User: The target is an acylphosphatase from the Bacteroidota/Chlorobiota group.

Target sequence: MKKYASIVVKGLVQGVGYRYFCINLARELNATGYTRNMPNGNVEVEVEIDESNFDRFVSQLKRGPFSAKVTEIKIEEKSYEGIYDSFEVKY

Starting minibinder sequence: MSVKERIYDELARRFRPVGDNPIVRALLRRFRYSPAHSLRDALYVLMDLKFDIYEEYAERLSEDIVRRAARAIDEVADELRRERER

The two are predicted to dock like this:
């Protein structure tokens, strides 16, 4: 069973390798979706992922790469629709 | 010399043929002020800078300059990957 979520990551999360961290994490956990830097300094992540990997994906986002300081994560779970074929950086 | 300073110097050297312009200088400043502390951290920051080139600068630089800047980052990143694997 697949999950679909829209996630906003807050903190010192831009310029620290966070998007590249997300690409590697999605590859490891077979997730699709996207990540992007938001104008307000946050990082957006949309993810479609197997339910069995979802908690691990979120746990890793809360940690981020070593240089990041994640202060808050907001998660909105949505109905899975199979929107994404890959995981990419969005501009 | 720290790992970050060594990588900064190498990145600056590889950017030299790309040209001395405000955007190249901004990318170097972003790396210099990043909180990278290890080879792994520096690699992650370098890959983020490559995304910045395509996100922020592709419309303001010639396609040739964009490709050369991205290649310079890839060359430094490849050297770091090889160093980590030794």
């Amino acid at each position: 069973m697949k999950k679909y979520a829209s996630i906003v990551v807050k903190g010192l999360v831009q310029g620290v390798g966070y998007r590249y961290f997300c690409i590697n994490l999605a590859r490891e956990l077979n997730a699709t979706g996207y990540t992007r830097n938001m104008p307000n300094g946050n990082v957006e992540v949309e993810v479609e992922i197997d339910e069995s990997n979802f908690d691990r994906f979120v746990s890793q986002l809360k940690r981020g790469p070593f240089s990041a300081k994640v202060t808050e994560i907001k998660i909105e779970e949505k109905s899975y629709e199979g929107i994404y074929d890959s995981f990419e950086v969005k501009y | 010399m720290s790992v970050k300073e060594r990588i900064y110097d190498e990145l600056a050297r590889r950017f030299r043929p790309v040209g001395d312009n405000p955007i190249v200088r901004a990318l170097l400043r972003r790396f210099r002020y990043s909180p990278a502390h290890s080879l792994r951290d520096a690699l992650y920051v370098l890959m983020d800078l490559k995304f910045d080139i395509y996100e922020e600068y592709a419309e303001r630089l010639s396609e040739d300059i964009v490709r050369r800047a991205a290649r310079a980052i890839d060359e430094v990143a490849d050297e770091l990957r090889r160093e980590r694997e030794r």

Advisor: All structures and binding effects discussed here are computed predictions, not experimental measurements.

User: What happens with S to V at position 34 of the binder?

Advisor: Predicted binding is improved. In this binder loop, S34 only grazes the target's G15, whereas valine rests against the target's V16, a plausible hydrophobic match. The binder's D48 also gains hydrogen bonds to the backbone of the target's G15 and V16, while its P35 and Y44 give up some packing. The mutation enters the working design.

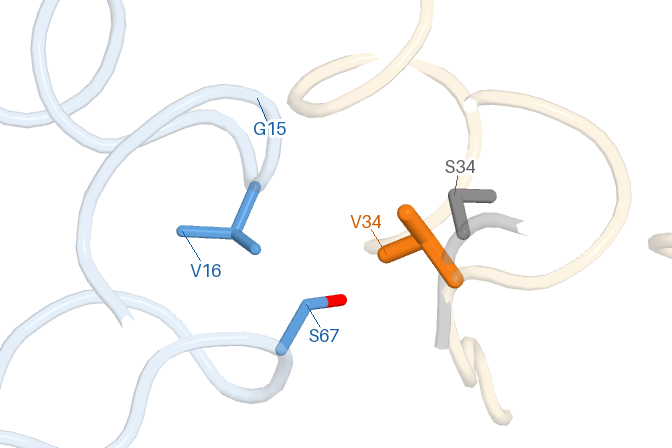
S to V at position 34 near the target's G15, V16 and S67, with the old side chain gray, the new one orange and target residues blue. These views use one predicted model apiece and draw its polar contacts as dashes; the description keeps to bonds found in a majority of the models.

User: What about D to Q at position 52?

Advisor: This is predicted to destabilize the complex. D52, in the binder's third helix, forms a salt bridge with the target's R19. Neutral glutamine only brushes R19 and G15, and the backbone hydrogen bond from the binder's D48 to R19 disappears too. Those losses may contribute, and D52 stays.

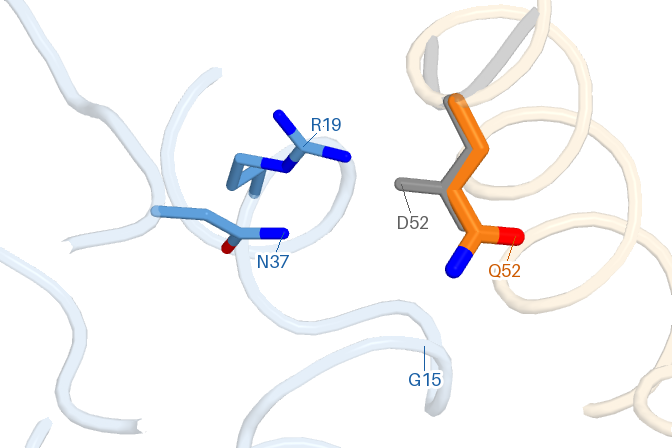
D to Q at position 52, with the target's G15, R19 and N37.

User: How does A to G at position 58 fare?

Advisor: It brings a predicted gain. Neither residue makes lasting contact with the target from this binder loop, so the contacts do not explain the result. Glycine might let the loop turn more easily, but that is conjecture. G58 joins V34 in the working design.

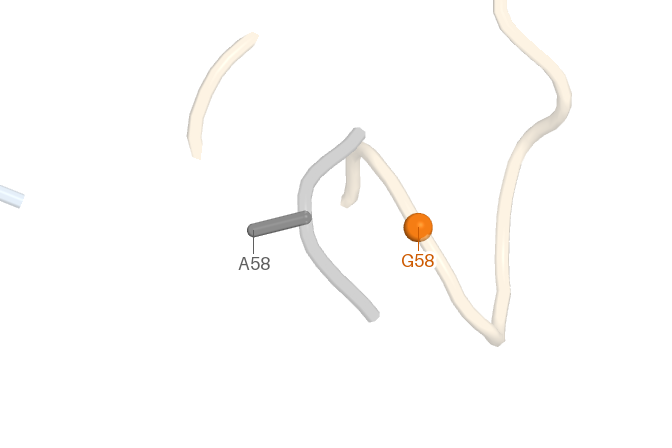
A to G at position 58, with no target residue close enough to be drawn.

User: With G58 in place, what does D to Q at position 52 do?

Advisor: Predicted binding is essentially unchanged. The salt bridge to the target's R19 again goes, along with the backbone hydrogen bond between the binder's D48 and R19. Since the same contact changes now carry no clear cost, the salt bridge may matter less than the earlier step suggests. The working design keeps D52.

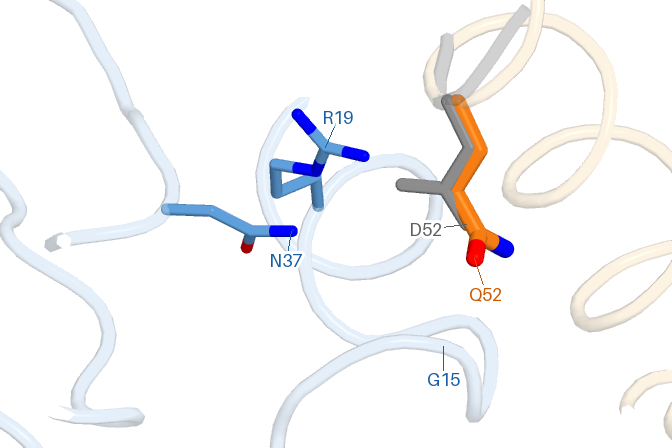
D to Q at position 52, alongside the target's G15, R19 and N37.

User: And D to G at position 41?

Advisor: Predicted binding is reduced. D41, in the third helix, lies against the target's F66, and glycine has no side chain to preserve that contact. Glycine also tends to loosen helices, so either effect could be responsible. D41 is retained.

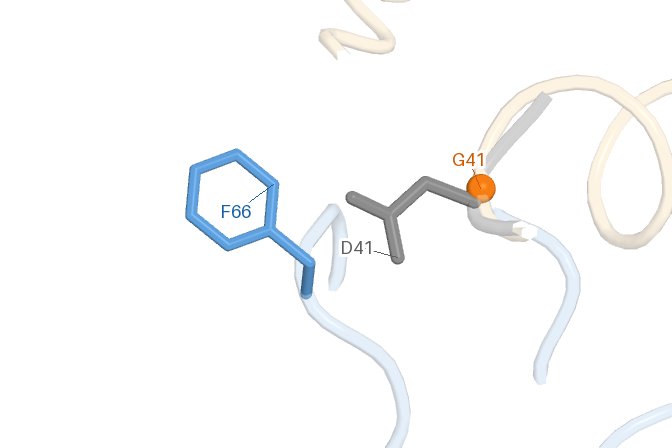
D to G at position 41, with the target's F66.

User: What comes of R to L at position 30?

Advisor: The result is a large predicted loss. R30, in the binder's second helix, only skims the target's G15, and leucine makes no stable contact. The binder's F51 also loses its packing against the target's I23. Such modest changes do not readily account for so large a drop. The working design keeps R30.

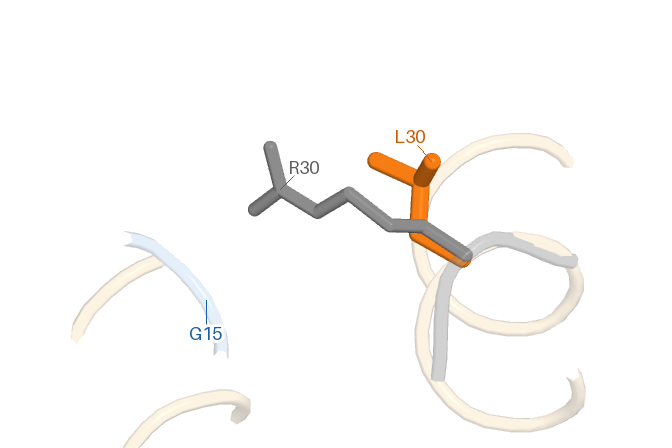
R to L at position 30, with the target's G15.

User: What does D to S at position 52 give?

Advisor: The design is about level by the score. Serine replaces the salt bridge to the target's R19 with a hydrogen bond. Together with the mixed glutamine results, this suggests that a negative charge is not essential here. With no clear advantage to the mutation, D52 remains.

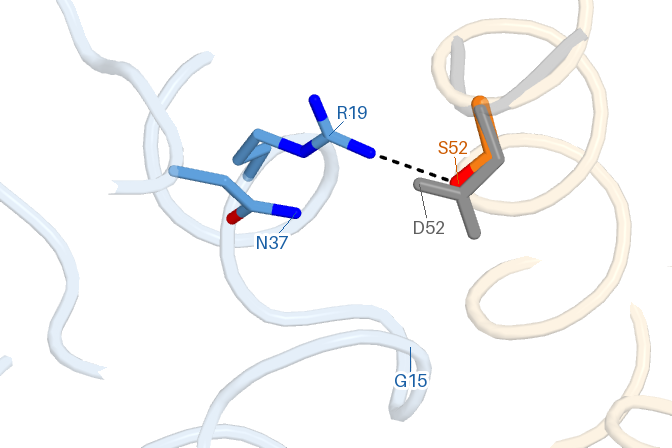
D to S at position 52, with the target's G15, R19 and N37.

User: How about V to A at position 45?

Advisor: That is inferior by the score. From the third helix, V45 packs against the target's V16, while the shorter alanine merely grazes G17. The likely cost is poorer hydrophobic cover for V16, which the binder's V34 also touches. V45 stays.

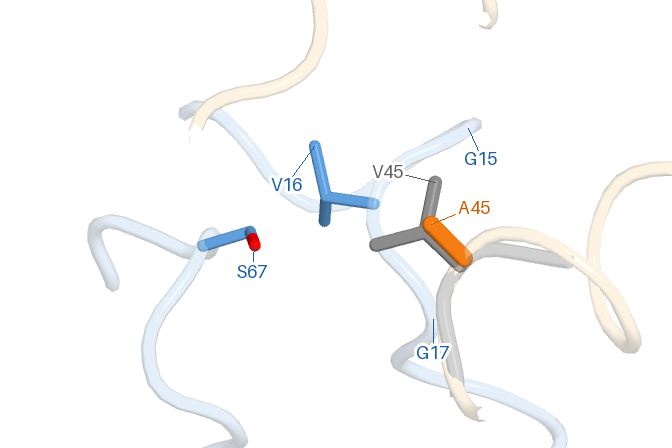
V to A at position 45, with the target's G15, V16, G17 and S67.

User: What is the effect of F to L at position 51?

Advisor: It is predicted to destabilize the complex. F51, also in the third helix, nestles against the target's R19, Y20, I23 and V89. Leucine keeps R19 and V89 but misses Y20 and I23, and the binder's R81 loses its hydrogen bond to Y20. Leucine is hydrophobic but apparently lacks the breadth to span this patch, so F51 is kept.

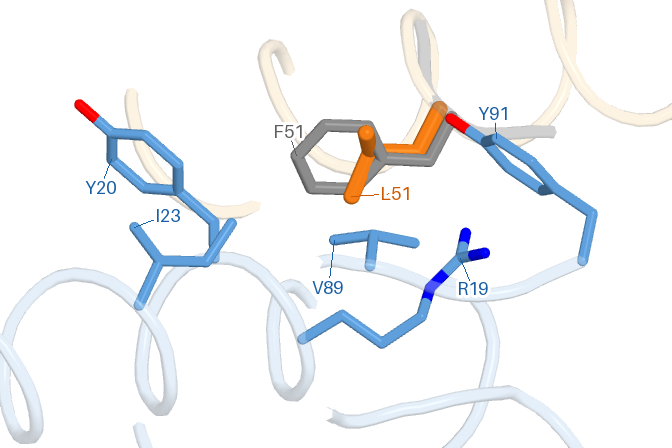
F to L at position 51, with the target's R19, Y20, I23, V89 and Y91.

User: And F to R at position 51?

Advisor: Predicted binding is sharply reduced. The model cannot place this binder on the target with confidence, so there are no reliable new contacts to describe. A positive charge would plausibly be unwelcome beside the target's R19 and the nonpolar I23 and V89. Phenylalanine remains.

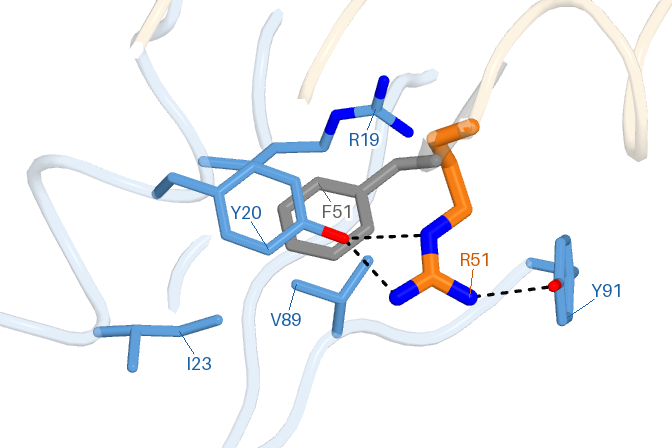
F to R at position 51, with the target's R19, Y20, I23, V89 and Y91.

User: What happens with V to D at position 34?

Advisor: A large predicted loss follows. Where valine packs against the target's V16, aspartate makes only glancing contact with V16 and S67. The binder's D48 loses its packing on G15 and its hydrogen bond to the V16 backbone, and the binder's Y44 loses its hydrogen bond to the target's N24. As valine also outperforms serine, this spot seems to prefer a nonpolar side chain. V34 stays.

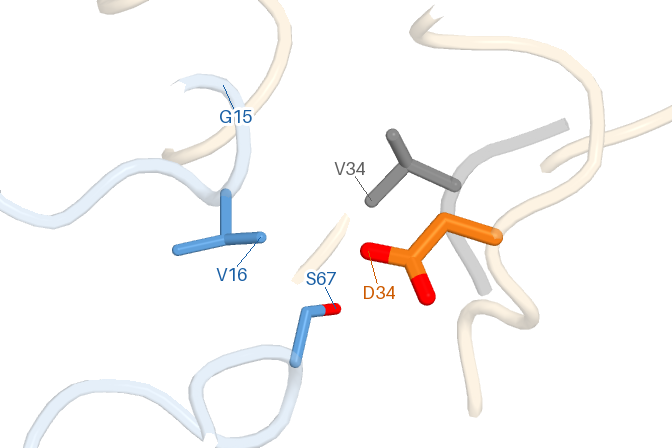
V to D at position 34, with the target's G15, V16 and S67.

User: How does Y to D at position 44 turn out?

Advisor: Predicted binding is reduced. Y44 extends from the third helix to lie against the target's Y20, F21 and P65, and it hydrogen bonds to N24. Aspartate makes only faint contacts in this area. It is probably too short and too polar for so aromatic a surface, and the working design retains Y44.

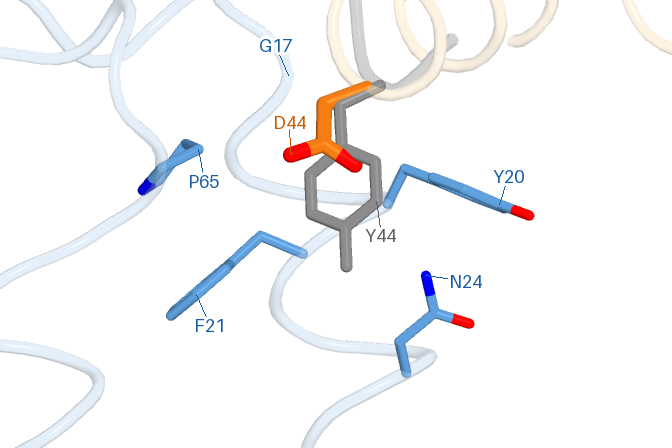
Y to D at position 44, with the target's G17, Y20, F21, N24 and P65.

User: What about F to H at position 51?

Advisor: This is far inferior by the score. Histidine keeps contact with the target's R19 and V89, and adds packing and a hydrogen bond with Y91. However, it loses Y20 and I23, and the binder's D48 no longer packs against the target's G15. Taken with leucine and arginine, this suggests that the site needs a ring both large and nonpolar. F51 is kept.

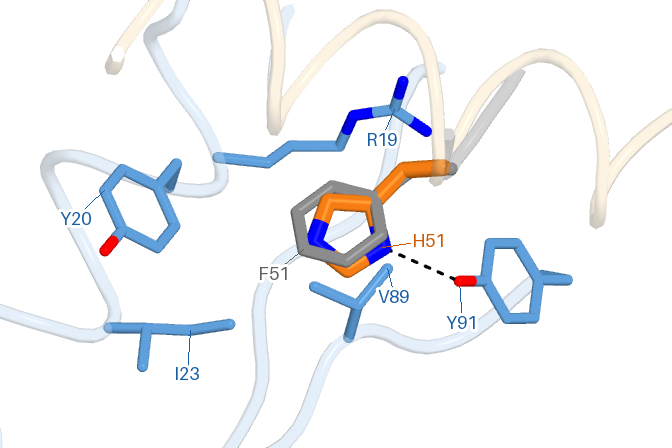
F to H at position 51, with the target's R19, Y20, I23, V89 and Y91.

User: What does R to M at position 84 do?

Advisor: It is predicted to stabilize the complex. The position lies in the binder's fourth helix, and neither arginine nor methionine has a persistent contact with the target, so the interface offers no explanation. M84 joins V34 and G58 in the working design.

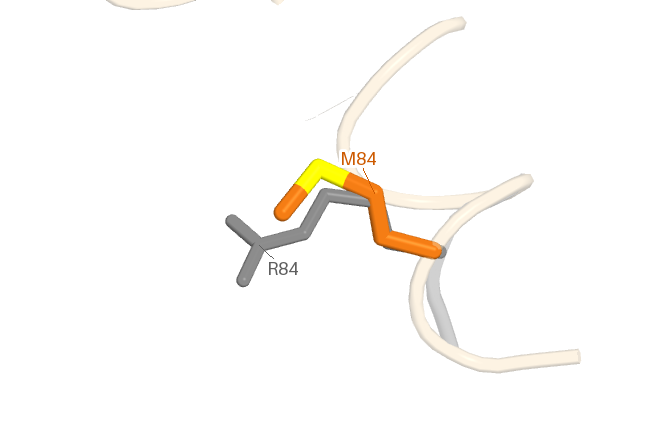
R to M at position 84, with no target residue near enough to be drawn.

User: And D to S at position 48?

Advisor: The outcome is a predicted loss. D48, in the third helix, hydrogen bonds to the backbone of the target's G15, V16 and G17, and has both a salt bridge and a backbone hydrogen bond with R19. Serine retains only packing against G15, and a new contact between the binder's Y44 and the target's P65 does not compensate. A carboxylate can accept hydrogen bonds from successive backbone NH groups while pairing with arginine, which likely explains why a short, neutral hydroxyl is a poor substitute. D48 stays.

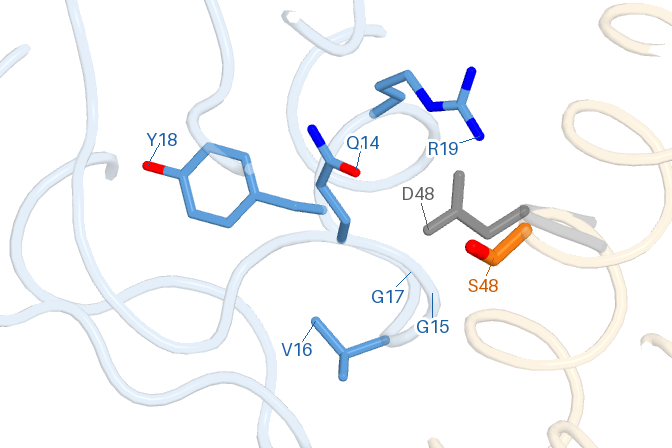
D to S at position 48, with the target's Q14, G15, V16, G17, Y18 and R19.

User: What comes of E to D at position 55?

Advisor: Predicted binding is about the same. In the third helix, the shorter aspartate preserves the salt bridge to the target's R19 but loses glutamate's packing against Y91. Meanwhile, the binder's F51 picks up Y91, and its D48 gains a hydrogen bond to the target's Y18 backbone. These changes may offset one another, and E55 remains.

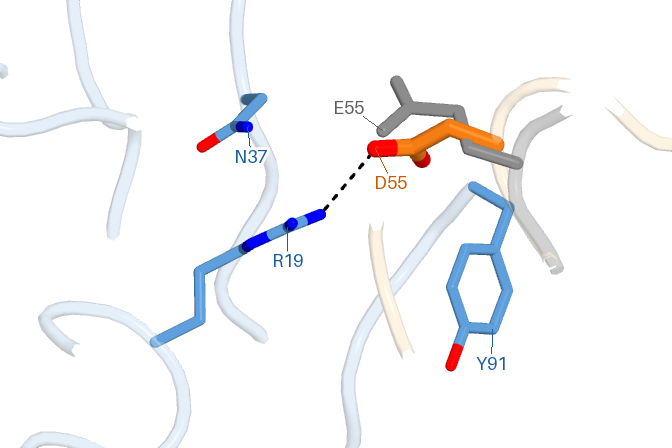
E to D at position 55, with the target's R19, N37 and Y91.

User: Which design is best overall?

Advisor: It carries S to V at position 34, A to G at position 58 and R to M at position 84. Its predicted binding is greatly improved over the start, and its interface is modelled with confidence.

Final sequence: MSVKERIYDELARRFRPVGDNPIVRALLRRFRYVPAHSLRDALYVLMDLKFDIYEEYGERLSEDIVRRAARAIDEVADELRREMER

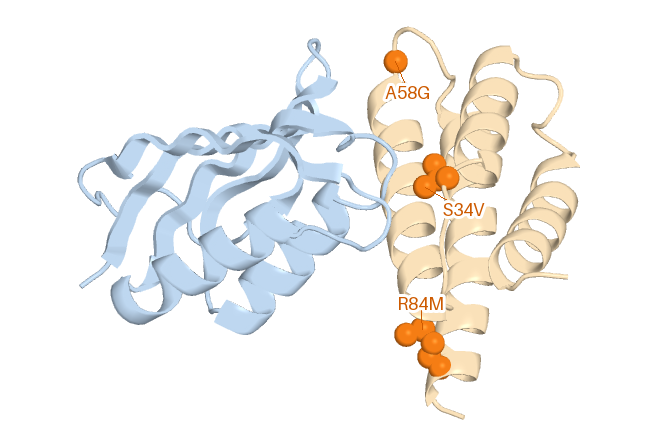
The whole final complex, with the target pale blue, the binder pale orange and the side chains that differ from the start as orange spheres.

User: What does this target want from a binder?

Advisor: The predictions favor an interface carried mainly by the binder's third helix. Aspartate at 48 engages the backbone of the target's G15 to G17 loop and pairs with R19. Phenylalanine at 51 spans the target's R19, Y20, I23 and V89, while tyrosine at 44 covers Y20 and F21 and hydrogen bonds to N24. Valines at 45 and in the loop at 34 give the target's V16 nonpolar partners.

The binder's acidic residues at 52 and 55 also face R19 but appear more forgiving, tolerating serine and aspartate respectively. The models favor keeping D41 against the target's F66, and they prefer R30, G58 and M84 in the binder for reasons the contacts leave unclear. They disfavor smaller side chains at 41, 44, 45 and 48, aspartate at 34, and leucine or, especially, histidine or arginine at 51.